# Reading a minibinder interface on a zinc-ribbon protein, mutation by mutation

The target is a zinc-ribbon 15 domain-containing protein from Aurantiacibacter gangjinensis, or possibly one domain of it.

Target sequence: MFNTIRMGHKRLDTISAYMSYGSKLTIKCLSCGHRIELDPAKTYWFFIKRRWSTKILDAKRRFRCSECDQKRIDIYPGGLV

The starting minibinder, 92 residues long: GINLSDEELKKFNDLDEFLDYLRRKGVESPEEIIRLFMRFAKVKGFSKKAAMIVFIFHYSKEAMKRALKALKSEKDRKLFIKLVKEYRGDLQ

The predicted pose of the binder on its target:
Amino acid sequence: MFNTIRMGHKRLDTISAYMSYGSKLTIKCLSCGHRIELDPAKTYWFFIKRRWSTKILDAKRRFRCSECDQKRIDIYPGGLV
Amino acid sequence: GINLSDEELKKFNDLDEFLDYLRRKGVESPEEIIRLFMRFAKVKGFSKKAAMIVFIFHYSKEAMKRALKALKSEKDRKLFIKLVKEYRGDLQ
């Protein structure tokens, strides 16, 4: 499911879109269900400094679950900032 | 400079896409870029904070000083200074 995640009619397919709309990123492990919320501006800066793609589909590859060490990750809207 | 209607601005998906467009068009003036970012955010309903952060993360400290002087609102200037300090350190 490589879907564009939306917040109403607003597309959330990049980290900067999360920042623009004031949404945290929920990073969820699809293997064990562990999840965290990340600040969008800090996450954006982290990726930019490393010259990594900020597209959500690409960003998923940079995370590994700290609980079960699997790399089955979903990213979707969390709480508002 | 760039002459974009509100309708043309609405066609961009996010600040990254708009930044890429400005780079392709050779828009290099920090003053023009920050004004365009702020206008784009207004048209799209993005926060002013997000527009400032994208500028702060992609441009030099010298460009930030120029952009700061181009911001007309004291409230916007204070916010910009706060964000620079938070993410990149003091300008001076």

The site spans a polar target loop around R11 and D13, a helical stretch from S16 to Y21, and another from A41 to K49 that displays the aromatic Y44 and W45. All structures and binding effects here are model predictions, and experiments might show something different.

Each round mutates the best design so far, called the parent, and is compared with it. Mutations are carried forward only when they yield a new parent.

## Round 1: F40M

What happens when methionine replaces phenylalanine in the binder's helix 3?

Prediction: F40M is expected to leave binding about the same. Neither side chain keeps steady contact with the target, and both are hydrophobic.

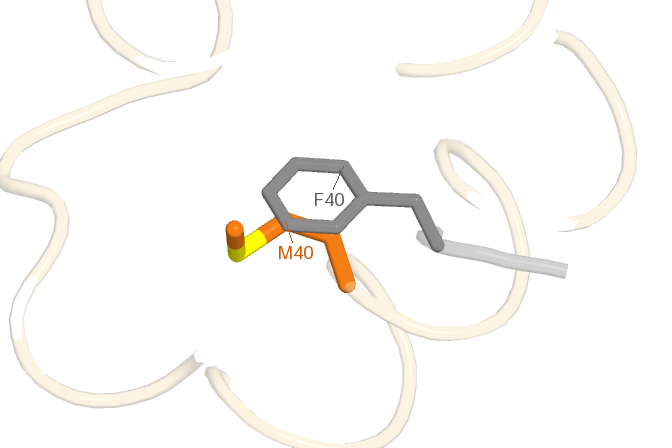
F40M has no target residue close enough to draw; in the close-ups, old side chains are gray, new ones orange and target residues blue. Only one of the repeated predictions is pictured each time, with dashes for its possible hydrogen bonds; the text goes by what most predictions agree on, which may be fewer bonds.

## Round 2: F46L

How does leucine compare with phenylalanine in a binder loop?

Prediction: F46L is predicted to impair binding severely. The parent's F46 rests against target S20 and Y21, whereas the mutant cannot be placed reliably on the target. Leucine is also hydrophobic, so the ring's size and flat face may be what matters.

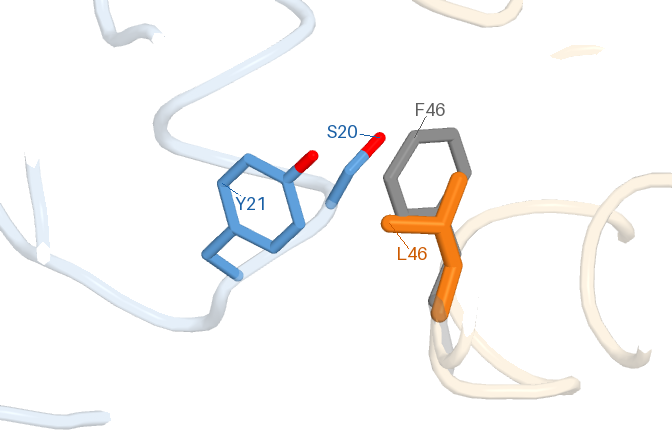
F46L with target S20 and Y21.

## Round 3: H58D

What does aspartate do in place of histidine in helix 4?

Prediction: The H58D mutant is expected to be a much weaker binder. Binder H58 hydrogen-bonds to target Y44 and packs against Y44 and I48. With aspartate, no dependable complex emerges, perhaps because a short, charged group suits this largely nonpolar patch poorly.

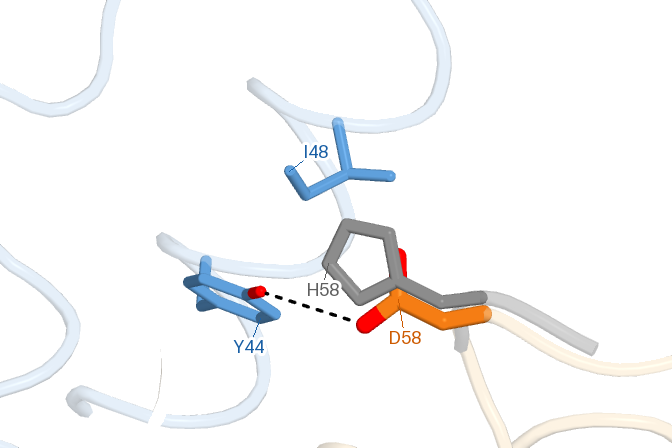
H58D with target Y44 and I48.

## Round 4: N13H

How does histidine fare at a loop asparagine of the binder?

Prediction: N13H makes little difference to predicted binding. Histidine keeps asparagine's packing on target R11 and its hydrogen bond to target D13. The hydrogen bond to R11 disappears, as does binder Y87's contact with target A41, apparently at little cost.

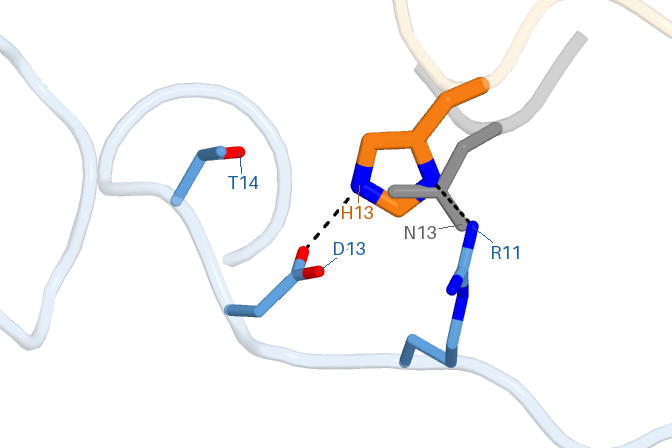
N13H with target R11, D13 and T14.

## Round 5: V43A+F46M+Y87F

What follows from mutating helix 3, the next loop and helix 6 together?

Prediction: This combination is predicted to impair binding. In the parent, V43 has no lasting target contact, F46 lies against target S20 and Y21, and Y87 meets target A41. The mutant's placement is uncertain. Losing the F46 ring is a plausible cause, given round 2, but the effects cannot be separated.

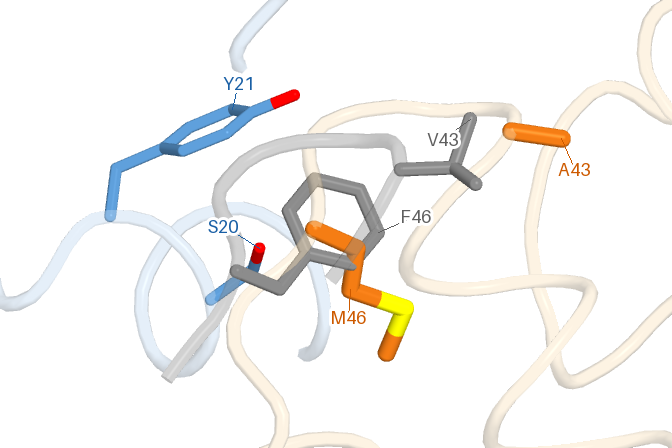
F46M and V43A with target S20 and Y21.

## Round 6: A50P

What is the effect of proline in the binder's helix 4?

Prediction: With A50P, expected binding hardly changes. Proline packs against target M19 and S20 just as alanine does. It often disrupts helices, but its compact, nonpolar ring seems to be accommodated here.

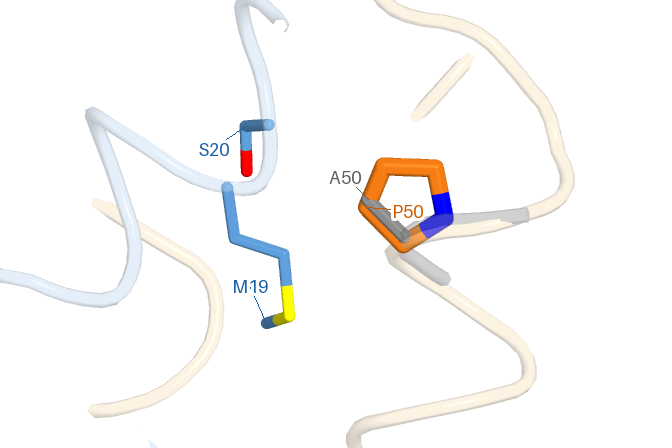
A50P with target M19 and S20.

## Round 7: D16Y

How does the design respond to tyrosine in place of aspartate in helix 2?

Prediction: D16Y is expected to give a weaker binder. Binder D16 hydrogen-bonds to target S16, Y44 and T54 and also leans on Y44. The mutant finds no convincing position on the target. A bulky ring probably cannot reproduce the fit of a short carboxylate among these hydroxyl groups.

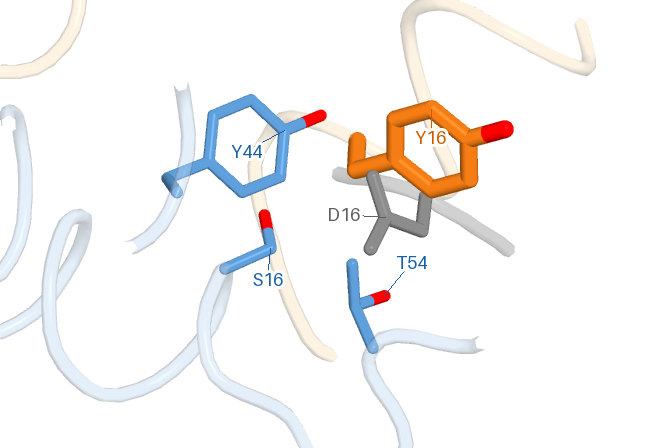
D16Y with target S16, Y44 and T54.

## Round 8: F46T+S47N+A50M

What comes of mutating neighboring loop residues along with helix 4?

Prediction: Together these mutations are predicted to impair binding. The parent's F46 covers target S20 and Y21, its S47 forms a backbone-to-backbone hydrogen bond with S20, and its A50 sits against M19 and S20. The mutant's binding mode is unresolved. Ring loss or crowding by methionine could contribute, but no single mutation can be blamed.

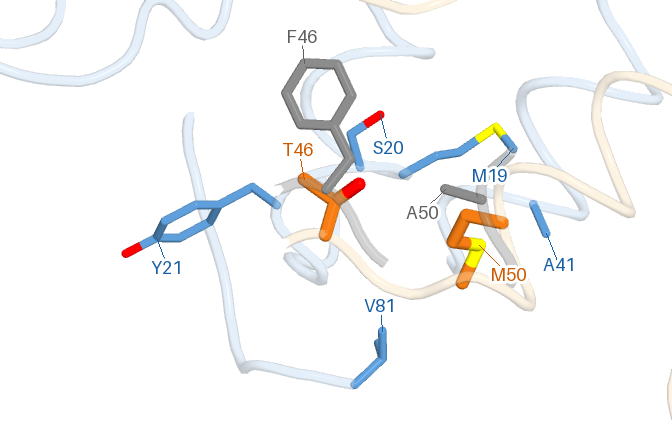
A50M and F46T with target M19, S20, Y21 and A41.

## Round 9: Y87R

How does arginine compare with tyrosine in helix 6?

Prediction: A large drop in predicted binding follows Y87R. Binder Y87 packs against target A41, while the arginine version yields no trustworthy complex. Replacing an aromatic ring with a positive charge near target K42 may both remove packing and add repulsion.

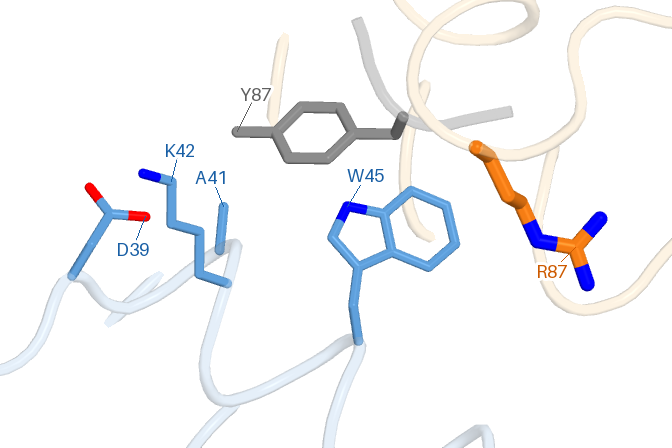
Y87R with target D39, A41, K42 and W45.

## Round 10: V43A+F57A+Y87F

What happens when helices 3, 4 and 6 each receive a smaller side chain?

Prediction: The combination is predicted to improve binding, and it becomes the parent. Binder A43, like valine, has no steady target contact. A57 keeps phenylalanine's contacts with target Y44 and W45 and adds I48, while F87 adds target W45 to its contact with A41. Less bulk at 57 may let the helices sit closer, though this round isolates none of the mutations.

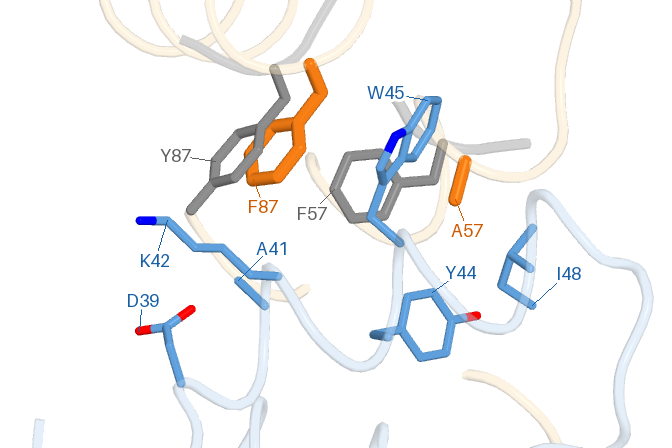
F57A and Y87F with target D39, A41, K42, Y44, W45 and I48.

## Round 11: I56V

What does shortening an isoleucine in helix 4 do?

Prediction: I56V is expected to bind about as well as the parent. Either side chain only grazes target W45, so the missing methyl group seems to matter little in this design.

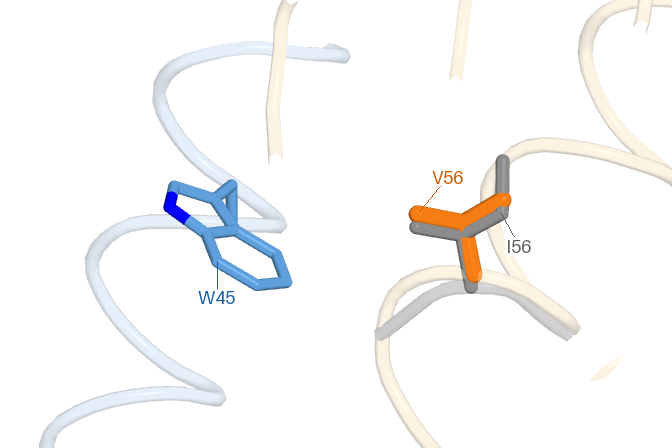
I56V with target W45.

## Round 12: D16Q

How does glutamine fare in place of the helix 2 aspartate?

Prediction: The D16Q mutant is expected to be a weaker binder. Glutamine keeps the hydrogen bond to target Y44 but not those to S16 and T54. Binder N13 gains a backbone hydrogen bond to target Y21 and loses its bond to target D13, and binder A57 loses contact with Y44 and I48. As with tyrosine, a longer, neutral side chain seems a poorer fit.

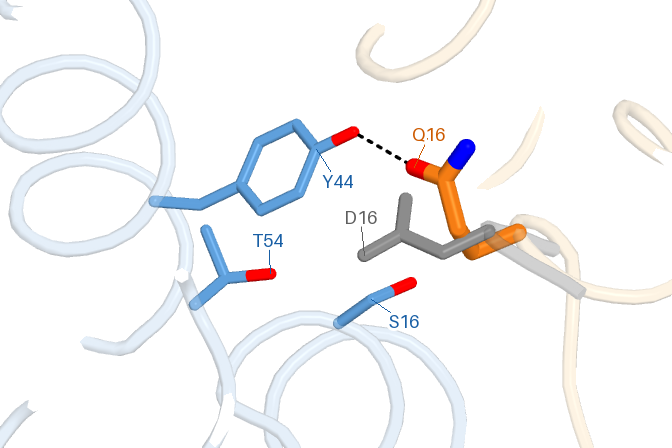
D16Q with target S16, Y44 and T54.

## Round 13: R88E

What does reversing a charge in helix 6 do?

Prediction: R88E is predicted to improve binding and is carried forward. Arginine packs on target W45, whereas glutamate forms a salt bridge with target K49. Binder A57 also gains a backbone hydrogen bond to K49, and binder F87 reaches target K42. A negative charge plausibly complements this lysine-bearing helix.

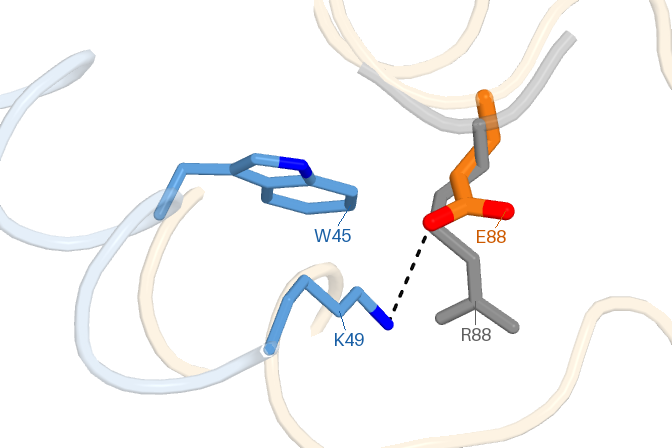
R88E with target W45 and K49.

## Round 14: F87Y

What happens when binder position 87 returns to tyrosine?

Prediction: F87Y is expected to make a stronger binder, which becomes the parent. The ring stays against target K42 and W45 but leaves A41. Farther away, binder N13 gains hydrogen bonds to target Y21 and the R11 backbone, while binder D16 loses its bond to target T54. The added hydroxyl has no evident partner, so the benefit may be indirect.

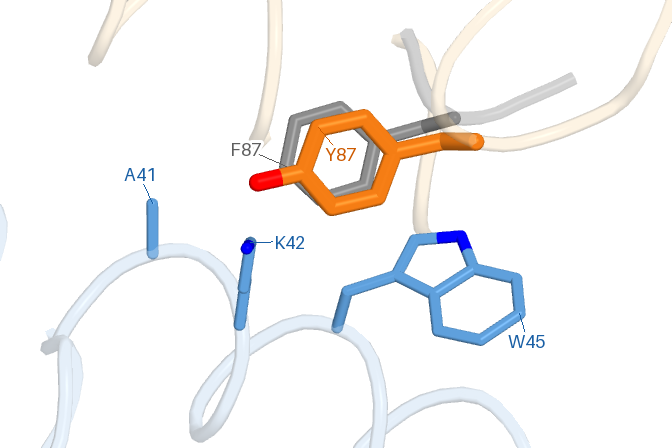
F87Y with target A41, K42 and W45.

## Round 15: I56V

How does valine at binder position 56 fare in the current parent?

Prediction: Here I56V is predicted to impair binding sharply. Isoleucine only brushes target K49, and valine only brushes W45. Elsewhere, binder D14's packing and D16's backbone hydrogen bond with target S16 are lost, along with binder E88's hydrogen bond to W45. The faint local contacts do not explain so large an effect. Compared with round 11, it shows that a mutation's outcome can depend on the parent.

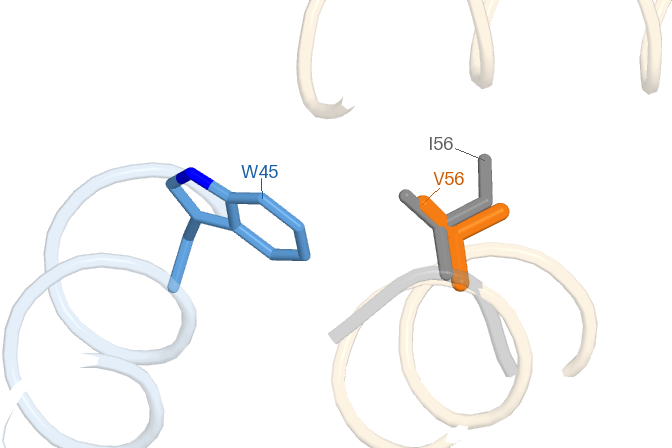
I56V with target W45.

## Round 16: K44I

What follows when isoleucine replaces a lysine in helix 3?

Prediction: A weaker binder is expected from K44I. Binder K44 just reaches target Y21, and isoleucine makes no steady target contact. Binder N13 loses a hydrogen bond to Y21, while binder K10 and F12 gain backbone hydrogen bonds to target K10. These shifts suggest a rearrangement but leave the cause unclear.

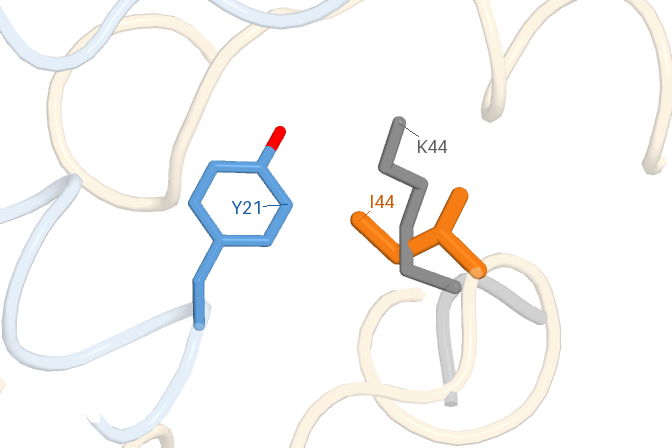
K44I with target Y21.

## Round 17: A57W

How does tryptophan compare with alanine in helix 4?

Prediction: A57W is predicted to impair binding greatly. Binder A57 nestles against target Y44 and I48, with its backbone hydrogen-bonded to K49. The mutant cannot be positioned with any certainty. Phenylalanine fits here in the starting design, but the larger tryptophan probably overfills the space in this parent.

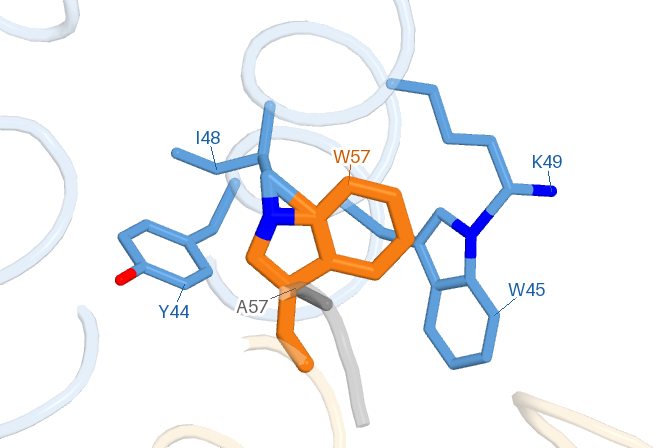
A57W with target Y44, W45, I48 and K49.

## Round 18: E88R

What happens when binder position 88 returns to arginine?

Prediction: The E88R mutant is expected to be a far weaker binder. Glutamate's salt bridge with target K49 and hydrogen bond to W45 give way to packing on W45 alone. Binder D16 regains its bond to target T54, but binder N13, D14 and L15 lose interactions with target Y21, S16 and S20, respectively. Together with round 13, this suggests a preference for negative charge here.

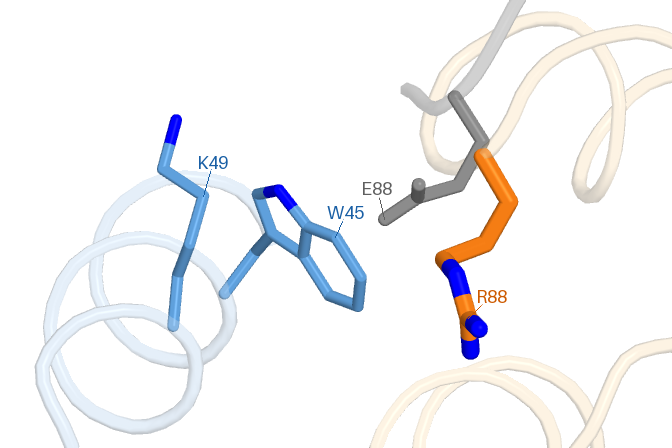
E88R with target W45 and K49.

## The final design and what the target favors

The best design comes from round 14. It differs from the start by V43A+F57A+R88E and is expected to be a much stronger binder, with a confidently modelled interface.

Final sequence: GINLSDEELKKFNDLDEFLDYLRRKGVESPEEIIRLFMRFAKAKGFSKKAAMIVFIAHYSKEAMKRALKALKSEKDRKLFIKLVKEYEGDLQ

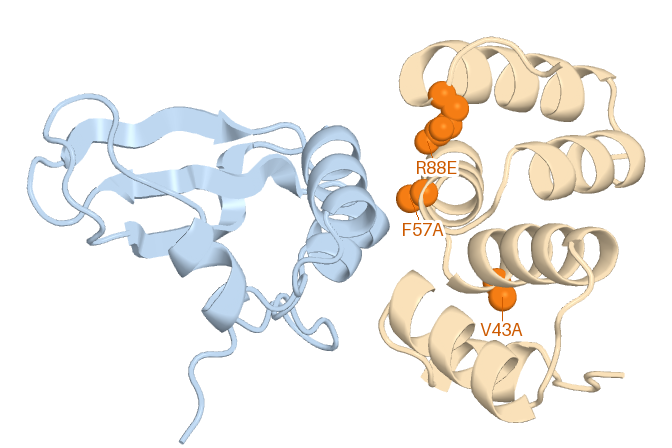
The final complex, with the target in pale blue, the binder in pale orange and side chains that differ from the start as orange spheres.

Along the target's A41 to K49 helix, the predictions favor close packing and complementary charge. They favor histidine at binder 58 against target Y44 and I48, and a small residue beside it at 57, although alanine's gain comes only in combination. They also favor an aromatic ring at binder 87, preferably tyrosine, against target K42 and W45, and glutamate at 88 facing K49. Binder I53 and V54 add nonpolar packing, although neither is tested.

Around target S16 to Y21, the predictions favor phenylalanine at binder 46 and a short, acidic aspartate at 16, which links target S16 and Y44. Binder 13 accepts asparagine or histidine, and 50 accepts alanine or proline, at least in the starting design.

The predictions argue against arginine at binder 87 or 88, aspartate at 58, tryptophan at 57, longer neutral residues at 16 and loss of the ring at 46. They also favor keeping binder K44 and I56, whose mutation can lower predicted binding even though they scarcely meet the target.